# Designing an antibody Fv against ribosomal protein bL21

Target, bacterial large ribosomal subunit protein bL21: MYAIIKTGGKQYRVEENAIIEIEQLSAGKGDEVRLDVMLLGTDEGVKIGTPLVQGAQVIGKVLDHFRGEKINGFTYKSKKNIQRHFGHRQSLSRVKIEKIEVGK

Starting binder: VH: EVQLVESGAEVKKPGSSVKVSCKASGGSFNDSAISWVRQAPGQGLEWMGRISVNTGFTRYAQKFQGRVTITADESTSTAYMELSSLRSEDTAVYYCARKMYSDDGKYEIYWGQGTTVTVSS VL: QSALTQPASVSGSLGQSVTISCTGTSSDVENLDDVSWYQQHPGKAPNLMIYDDDRASGVSNRFSGSKSGNTASLTISGLQAEDEADYYCSSYTKSGNDVFGGGTKLTVL

Here is the predicted structure of the unmutated complex.
């Protein structure tokens, strides 16, 4: 069984015990949180939310909060004129998926 | 605009309980983590516990375990902290603090103005 | 006695820079996590200044935070009279609780 969750404006495909790195949550280290479910994939079929799957929830545990690396990145100037400019580190949470609840 | 409005000052006798409320406005209350922090006169900040509003999950400092209960009511956007078996040492200002994202995408912690609780015989 | 150690007081003259340290002193805070810095003026609630290494919304760029090993630092440049306040650091413990430092009184001379 898997779920598609939406958090921080992004979607993630998750199964129980998965560890994901998402936009930082307000919950503290070690806290339990609920994540919104857009879709459930079960042995009985796929439930698609409008926009959320009613009665479904994903329970996660916040393992920690961290920052993405600040990339004073190597800017490779190519013939395609592509330049990357990083001066910002993203605030993230590492979350373990404890439970996917289907509901009724 | 994010605001936290706490309940009014209280005077309590030793052995009684106090329940302080914290009404939140602005942003999604259900996506909030609410902490309670106290400050005795002339002392520093002391963390008491927090709640993850959307699950009701709570965590308490060991010093207060068994005496503190933190709850949240999603329908009124209000968090509560109840402290039982009050002692004179519990005389303090009690703050709620709300962790959330601000409008400019930065992580923010907003504070209530504080509730003075005085425990005297 | 807090698990986070701050100096009791620091001072600096107008226009100078000061740094306030925050050091984990027990096994529960040996690796500082999500360090926050708060400013508190007398009679007021604390205000968030720095979360990790980011300034809170509306906070002057004179305030910056850094961390090295088990010590976090708040640096205030270009000191102004209104910077005179108490400053607290906070971190998560290993078990997920929060803990505050004992606070530092900043005097602007």
């Amino acid at each position: 069984m898997y779920a598609i969750i939406k958090t921080g404006g992004k979607q993630y495909r998750v199964e129980e015990n998965a560890i994901i790195e998402i936009e930082q949550l307000s919950a503290g280290k070690g806290d339990e949180v609920r994540l919104d479910v857009m879709l459930l994939g079960t042995d009985e079929g796929v439930k698609i939310g409008t926009p959320l799957v009613q009665g479904a929830q994903v329970i996660g545990k916040v393992l920690d909060h961290f920052r993405g690396e600040k990339i004073n990145g190597f800017t490779y100037k190519s013939k395609k004129n592509i330049q990357r400019h990083f001066g910002h580190r993203q605030s993230l949470s590492r979350v373990k998926i404890e439970k996917i609840e289907v509901g009724k | 605009e994010v605001q936290l409005v706490e309940s009014g000052a209280e005077v309590k006798k030793p052995g009684s309980s106090v329940k302080v409320s914290c009404k939140a406005s602005g942003g999604s209350f259900n996506d909030s983590a609410i902490s309670w922090v106290r400050q005795a006169p002339g002392q520093g900040l002391e963390w008491m516990g927090r709640i993850s509003v959307n699950t009701g999950f709570t965590r308490y400092a060991q010093k207060f375990q068994g005496r503190v209960t933190i709850t949240a009511d999603e329908s009124t956007s209000t968090a509560y902290m109840e402290l039982s078996s009050l002692r004179s040492e519990d005389t303090a200002v009690y703050y709620c603090a709300r962790k959330m994202y601000s409008d400019d995408g930065k992580y923010e912690i907003y504070w209530g103005q504080g509730t003075t609780v005085t425990v005297s015989s | 006695q807090s698990a986070l150690t701050q100096p009791a007081s620091v001072s600096g003259s107008l226009g100078q820079s000061v740094t306030i340290s925050c050091t984990g002193t027990s096994s529960d805070v040996e690796n500082l996590d999500d360090v926050s810095w708060y400013q508190q003026h007398p009679g007021k609630a604390p205000n968030l200044m720095i979360y990790d290494d980011d300034r809170a919304s509306g906070v002057s760029n004179r305030f910056s935070g850094s961390k090295s090993g088990n010590t976090a630092s708040l640096t205030i440049s270009g000191l102004q009279a209104e910077d005179e306040a108490d400053y607290y650091c906070s971190s998560y413990t290993k078990s997920g609780n929060d803990v505050f430092g004992g606070g530092t009184k900043l005097t602007v001379l």

Binder residues carry H: for the heavy chain or L: for the light chain, while unprefixed residues, such as H65 and L25, belong to the target. Numbering is sequential along each chain. All structures and binding outcomes here are computer predictions, not measurements.

The site centers on target residues E23 to R34, a loop and its flanking strands. CDR-H1 and CDR-H3 meet the loop around S26, CDR-H2 follows the strand from G30 to R34, and the light chain reaches Q24, K29, H65 and R67. Each mutant is built from and compared with the incumbent, the best design so far.

## The charged patches and the strand beside CDR-H2

Does H:S32Y + L:D53K weaken the interaction, given that H:S32 grazes S26 and L:D53 forms a salt bridge with R67? Yes, the predicted interaction is far weaker, and no reliable binding pose emerges. A lysine facing R67 probably turns attraction into repulsion, although the bulky tyrosine may contribute.

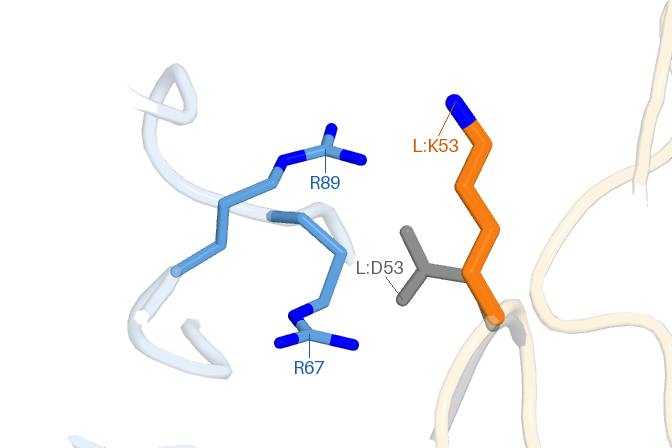
L:D53K is laid onto the incumbent's pose near R67 and R89, with the old side chain gray, the new one orange and target residues blue. Only one of the repeated predictions is pictured each time, with dashes for its possible hydrogen bonds; the discussion ignores those that don't recur across predictions.

H:R50 rests on G28, hydrogen-bonds to the K29 backbone and pairs with target D31, while H:F57 lies against D31 and E32. Does H:R50G + H:F57I help, hurt or make no difference? It hurts predicted binding badly, and the binder cannot be placed with confidence. Losing both a charge partner and a flat ring plausibly leaves target D31 unsupported.

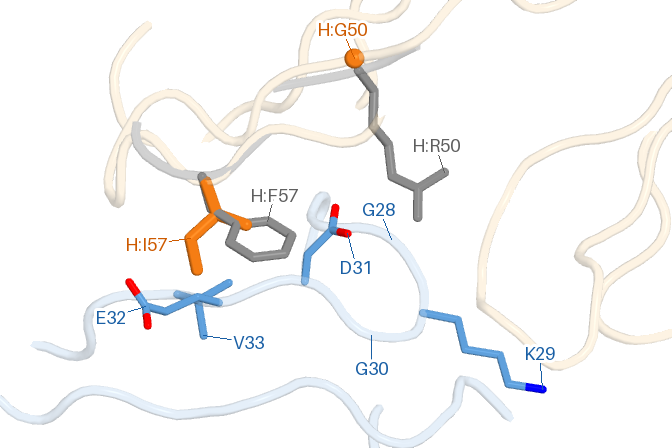
H:R50G + H:F57I is overlaid on the incumbent's pose beside G28 through V33.

H:S52 hydrogen-bonds to the E32 backbone, and L:Y92 sits against G28, K29 and H65. Would ordering H:S52V + L:Y92E give you a better binder? Yes, it is predicted to bind better and becomes the incumbent. The valine nestles against target D31 and V33, while the glutamate touches G28 and K29 and bonds to the K29 backbone. H:R59 replaces H:R50 on that backbone, and H:N54 gains a main-chain bond to R34. Nonpolar packing, the rearranged hydrogen bonds or both could explain the gain.

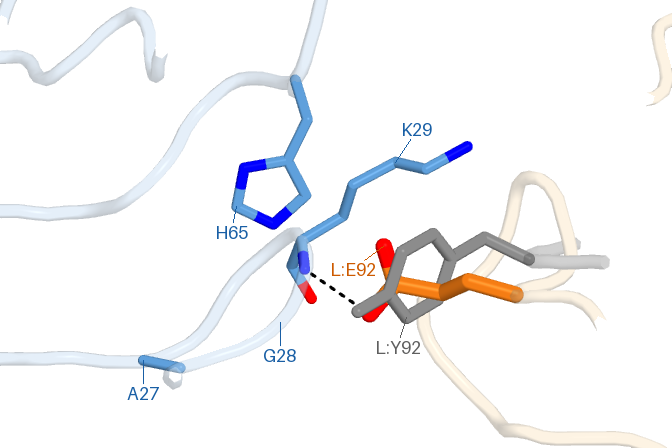
L:Y92E is shown with A27, G28, K29 and H65.

Can you tell whether H:R50Y + L:D53T compromises binding, when H:R50 forms a salt bridge with target D31 and L:D53 with R67? Yes, predicted binding is severely compromised, with no dependable pose. Both replacements are uncharged, so the missing salt bridges are the likely cause, though their shares cannot be separated.

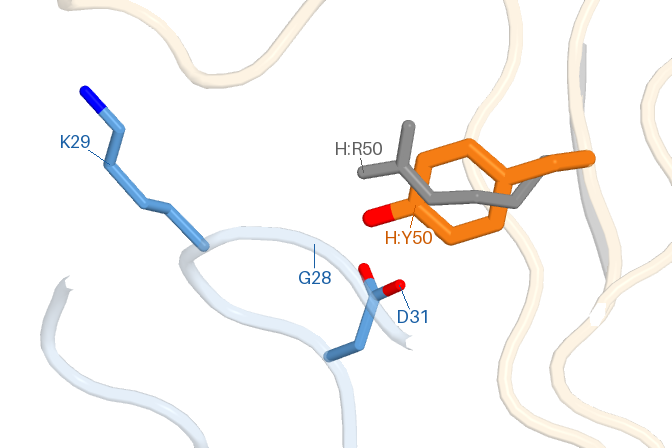
H:R50Y is superimposed on the incumbent's pose near target G28, K29 and D31.

H:N54 lies against R34 and hydrogen-bonds to its backbone, while H:F57 covers target D31 and E32. Does H:N54Y + H:F57N weaken the interaction? Yes, the computed interaction weakens greatly, and the pose is uncertain. Tyrosine may be unable to mimic the short amide at H:54, and asparagine offers less packing surface at H:57.

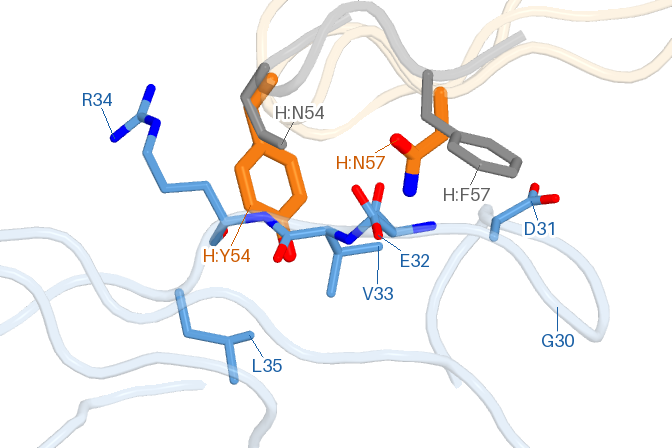
H:N54Y + H:F57N is laid onto the incumbent's pose along G30 through L35.

How would you rate H:N54D + L:G96Q, which alters the asparagine bonded to R34 and a glycine that just brushes K29? It hurts predicted binding sharply, leaving no trustworthy pose. Aspartate looks attractive beside an arginine, but its side chain cannot donate a hydrogen bond to a backbone carbonyl. That may be the cost, though the glutamine could add to it.

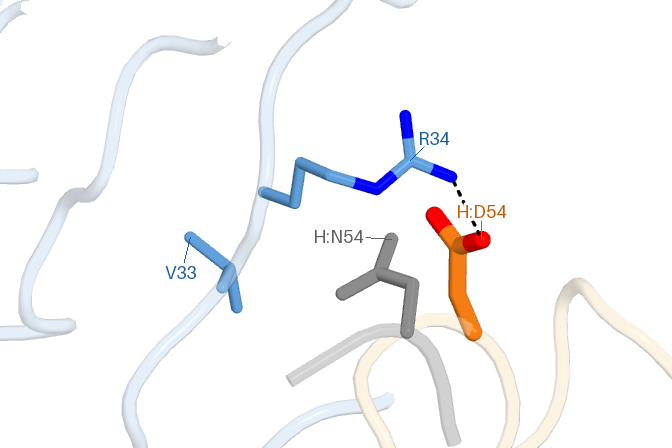
H:N54D is shown beside V33 and R34.

L:E92 touches G28 and K29 and bonds to the K29 backbone, whereas H:S32 only skims S26. Would ordering H:S32N + L:E92D give you a better binder? Yes, a better one is predicted, and it becomes the incumbent. H:N32 still only skims S26, L:D92 scarcely reaches H65, and H:D31 now rests on L25. These contacts do not readily explain the improvement.

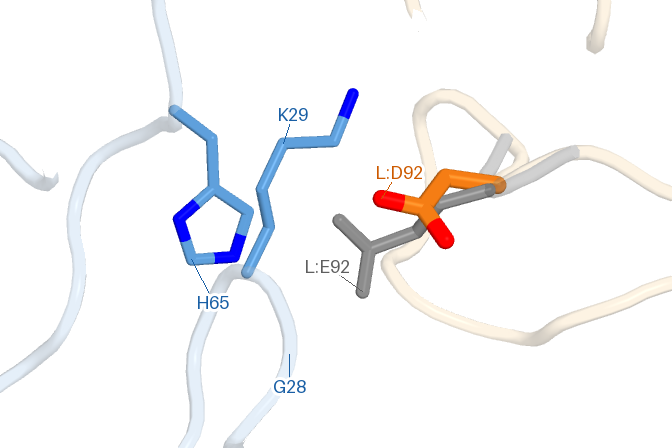
L:E92D is shown with G28, K29 and H65.

Does H:N54I + H:F57N compromise binding, with H:N54 bonded to the R34 backbone and H:F57 now spanning G30 to E32? Yes, modelled binding is heavily compromised, and no convincing pose remains. Isoleucine's side chain cannot hydrogen-bond, and the ring at H:57 is gone again, so either change could loosen the hold on the strand.

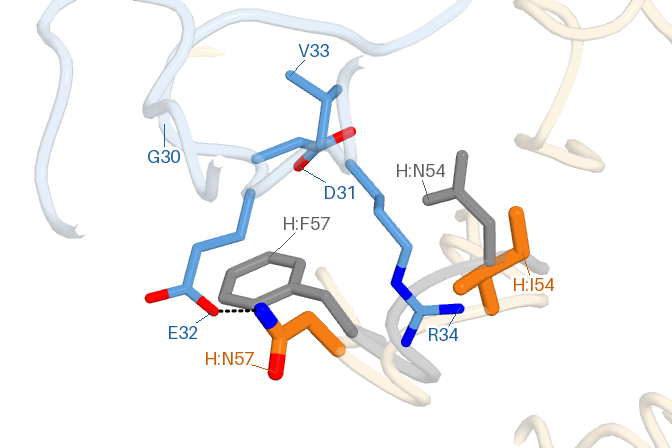
H:N54I + H:F57N is shown along G30 through R34.

## Around the Q24 to K29 loop

H:G105 makes only glancing contact with S91, as L:G96 does with K29. Does H:G105S + L:G96Y weaken the interaction? No, the predicted interaction is essentially unaffected, and the incumbent stays. The serine finds no lasting partner, while the tyrosine lies over K29 and G30. L:D92 gains a salt bridge to K29 and H:N30 a bond to the K6 backbone, but H:R59 releases the K29 backbone. Added contacts need not improve a design.

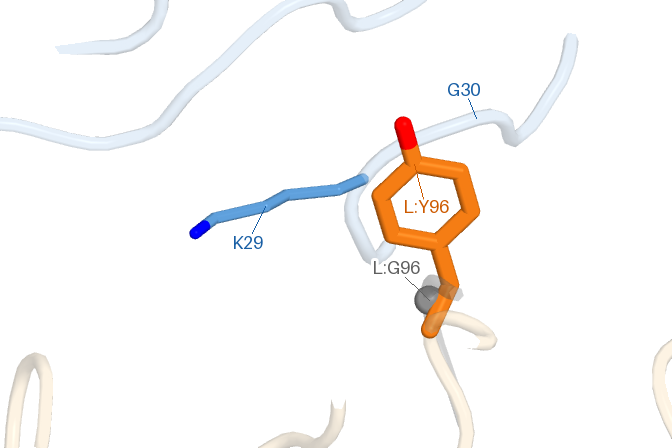
L:G96Y is shown beside K29 and G30.

H:V52 fits against target D31 and V33, while H:Y101 hydrogen-bonds to Q24 and touches L25 and S91. Is H:V52L + H:Y101M helpful, harmful or neutral? It is very harmful to predicted binding, and the complex has no reliable pose. Methionine lacks tyrosine's hydrogen-bonding group, and leucine's shape may suit the strand less well, but neither change is tested alone.

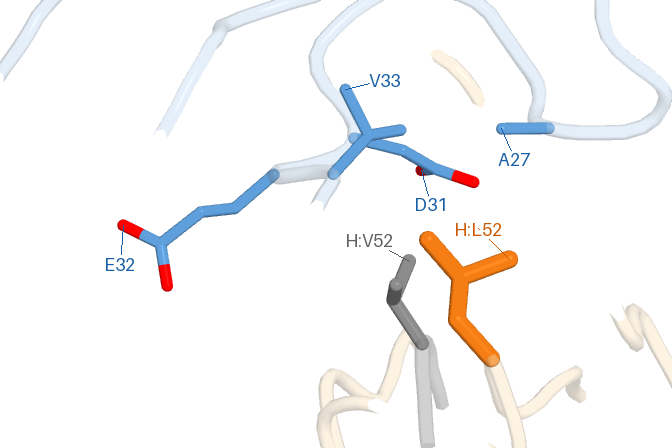
H:V52L is shown with target A27, D31, E32 and V33.

Would ordering H:A33Y + H:Y101H give you a better binder, when H:A33 touches S26 and A27 and H:Y101 engages Q24, L25 and S91? No, expect a far worse one. H:Y33 keeps the alanine's partners, but the histidine loses S91 and the hydrogen bond to Q24. H:D31 also leaves L25, H:K99 leaves S26, and H:R59 loses its K29 bond. The added bulk at H:33 may be nudging the loop away.

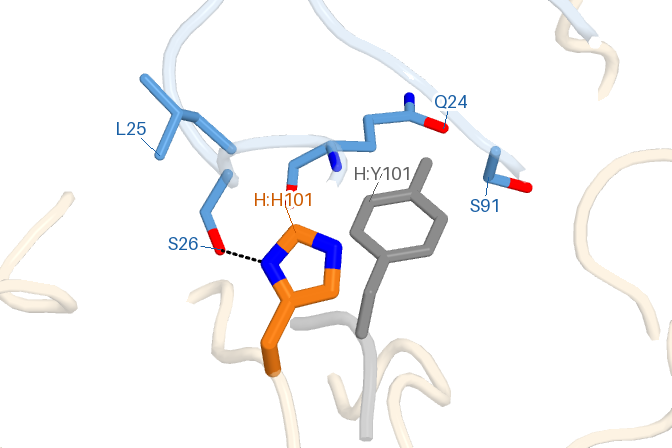
H:Y101H is shown with Q24, L25, S26 and S91.

H:D31 touches L25 and hydrogen-bonds to S26, while H:R50 meets G28 and pairs with target D31. Can you tell whether H:D31Y + H:R50N compromises binding? Yes, computed binding suffers greatly. The tyrosine reaches L35 and the D36 backbone, but H:N50 offers target D31 only a hydrogen bond, and H:A33 loses its packing against S26. The new contacts probably cannot make up for the missing salt bridge.

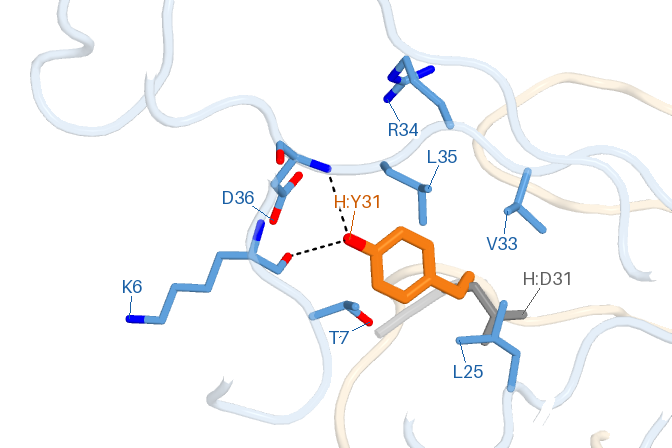
H:D31Y is shown with K6, T7, L25 and V33 through D36.

H:T55 bonds to the E32 backbone and lies along E32, V33 and R34, while L:D92 hardly contacts H65. Does H:T55S + L:D92Y weaken the interaction? Yes, it weakens the predicted interaction. Serine keeps the hydrogen bond but packs only against V33, and the restored tyrosine rests on G28. The loss could reflect threonine's missing methyl group, the missing acid at L:92, or both.

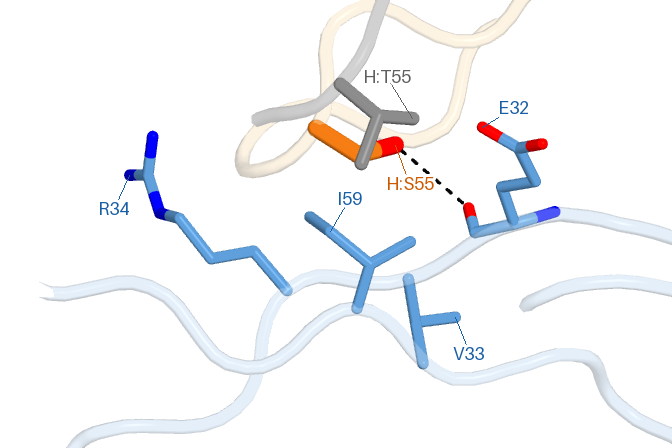
H:T55S is shown with E32, V33, R34 and I59.

H:Y101 engages Q24, L25 and S91, whereas H:Y107 has no persistent target contact in the incumbent. Does H:Y101K + H:Y107M help, hurt or make no difference? It helps predicted binding, and this mutant becomes the incumbent. The lysine forms a salt bridge with E23, lies along Q24 and bonds to the S91 backbone, while the methionine settles against Q24 and S26. Charge pairing and a flexible nonpolar chain against the loop may both contribute.

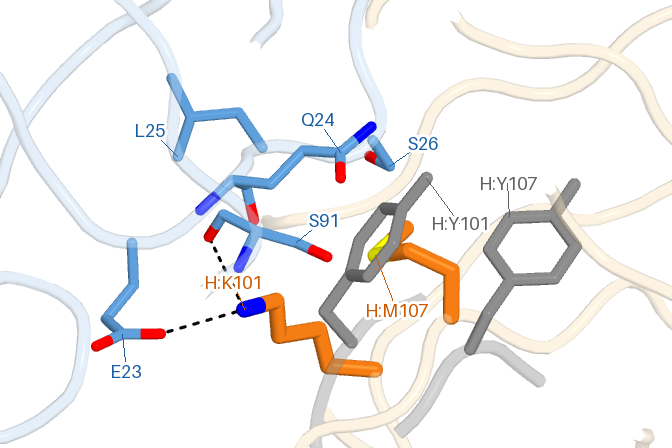
H:Y101K + H:Y107M is shown with E23 through S26 and S91.

## Along the G30 to R34 strand

H:V52 now touches target A27, D31 and V33, and H:F57 covers D31 and E32. Would ordering H:V52R + H:F57Y give you a better binder? No, a much worse one is predicted. The arginine hydrogen-bonds to S26 and the tyrosine to the G30 backbone, but H:A33 loses its hold on S26 and H:R59 its salt bridge with target D31. The new bonds seem to displace more valuable ones.

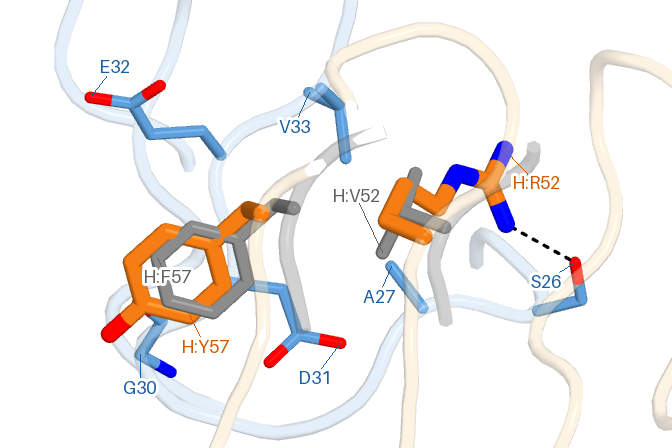
H:V52R + H:F57Y is shown with S26, A27 and G30 through V33.

H:T55 lines E32 to R34 and bonds to the E32 backbone, while H:K101 engages E23, Q24 and S91. Does H:T55R + H:K101R compromise binding? No, predicted binding is intact, though no better, so the incumbent stays. H:R55 trades the backbone bond for a salt bridge with E32 and reaches I59. H:R101 keeps the E23 salt bridge, suggesting that either basic residue can serve there.

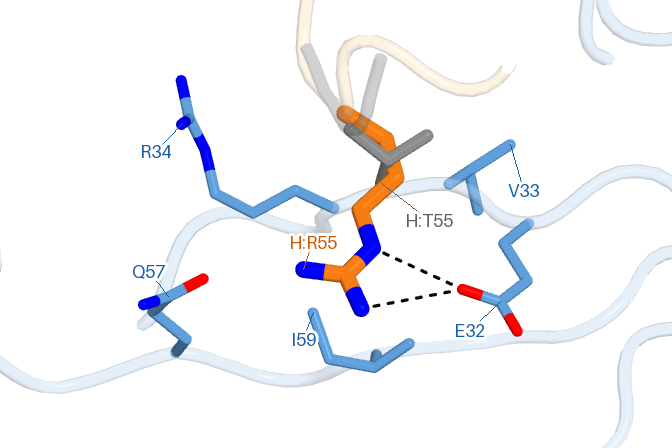
H:T55R is shown with E32, V33, R34, Q57 and I59.

Does H:V52Y + H:F57H weaken the interaction, given that the valine touches target A27, D31 and V33 and the phenylalanine D31 and E32? No, the modelled interaction is about the same, and the incumbent is kept. Tyrosine still meets A27 and V33, and histidine keeps the old ring's partners. H:R59 loses its salt bridge, perhaps offset by new H:D31 contacts with L25 and S26. Size alone apparently does not decide what fits at H:52.

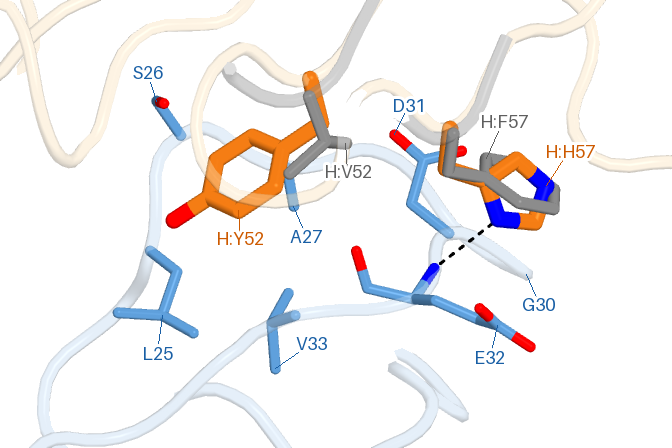
H:V52Y + H:F57H is shown with L25 through A27 and G30 through V33.

How would you rate H:N54D + L:T93E, where H:N54 bonds to the R34 backbone and L:T93 only grazes K29? It hurts predicted binding. The glutamate remains at the fringe of K29. The aspartate keeps its main-chain bond and packing with R34 but loses the side-chain bond to that residue's backbone, which again points to the missing amide donor as a likely cause.

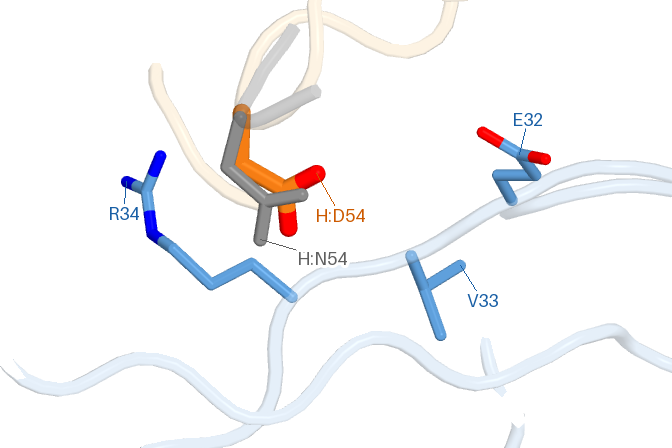
H:N54D is shown with E32, V33 and R34.

## What bL21 wants from a binder

The best design carries H:S32N + H:S52V + H:Y101K + H:Y107M + L:Y92D. It has a confidently modelled interface and is predicted to bind far better than the start.

Final sequence: VH: EVQLVESGAEVKKPGSSVKVSCKASGGSFNDNAISWVRQAPGQGLEWMGRIVVNTGFTRYAQKFQGRVTITADESTSTAYMELSSLRSEDTAVYYCARKMKSDDGKMEIYWGQGTTVTVSS VL: QSALTQPASVSGSLGQSVTISCTGTSSDVENLDDVSWYQQHPGKAPNLMIYDDDRASGVSNRFSGSKSGNTASLTISGLQAEDEADYYCSSDTKSGNDVFGGGTKLTVL

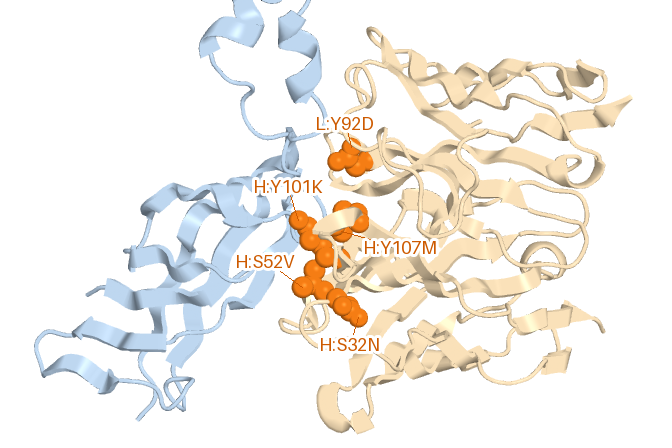
The whole final complex is shown with the target pale blue, the binder pale orange and the side chains that differ from the start as orange spheres.

Every mutant pairs two changes, so preferences at single positions are inferences. The predictions favor matching charges patch by patch: arginine at H:50 for target D31, lysine or arginine at H:101 for E23, and aspartates at L:52 to L:54 for R67, with L:D53 also reaching R89. They also favor an acid over tyrosine at L:92, though the contacts do not show why.

Along the strand, they favor asparagine at H:54 for the R34 backbone, threonine or arginine at H:55, valine at H:52 and phenylalanine at H:57. Tyrosine at H:52 paired with histidine at H:57 does about as well. At the loop, they favor a small alanine at H:33 beside S26 and methionine at H:107 against Q24 and S26.

The predictions argue against replacing H:R50, H:N54 or L:D53, removing the ring at H:57, or bringing H:Y33 or H:R52 up against S26. Every mutant that does so is predicted to bind worse, even when it makes new contacts.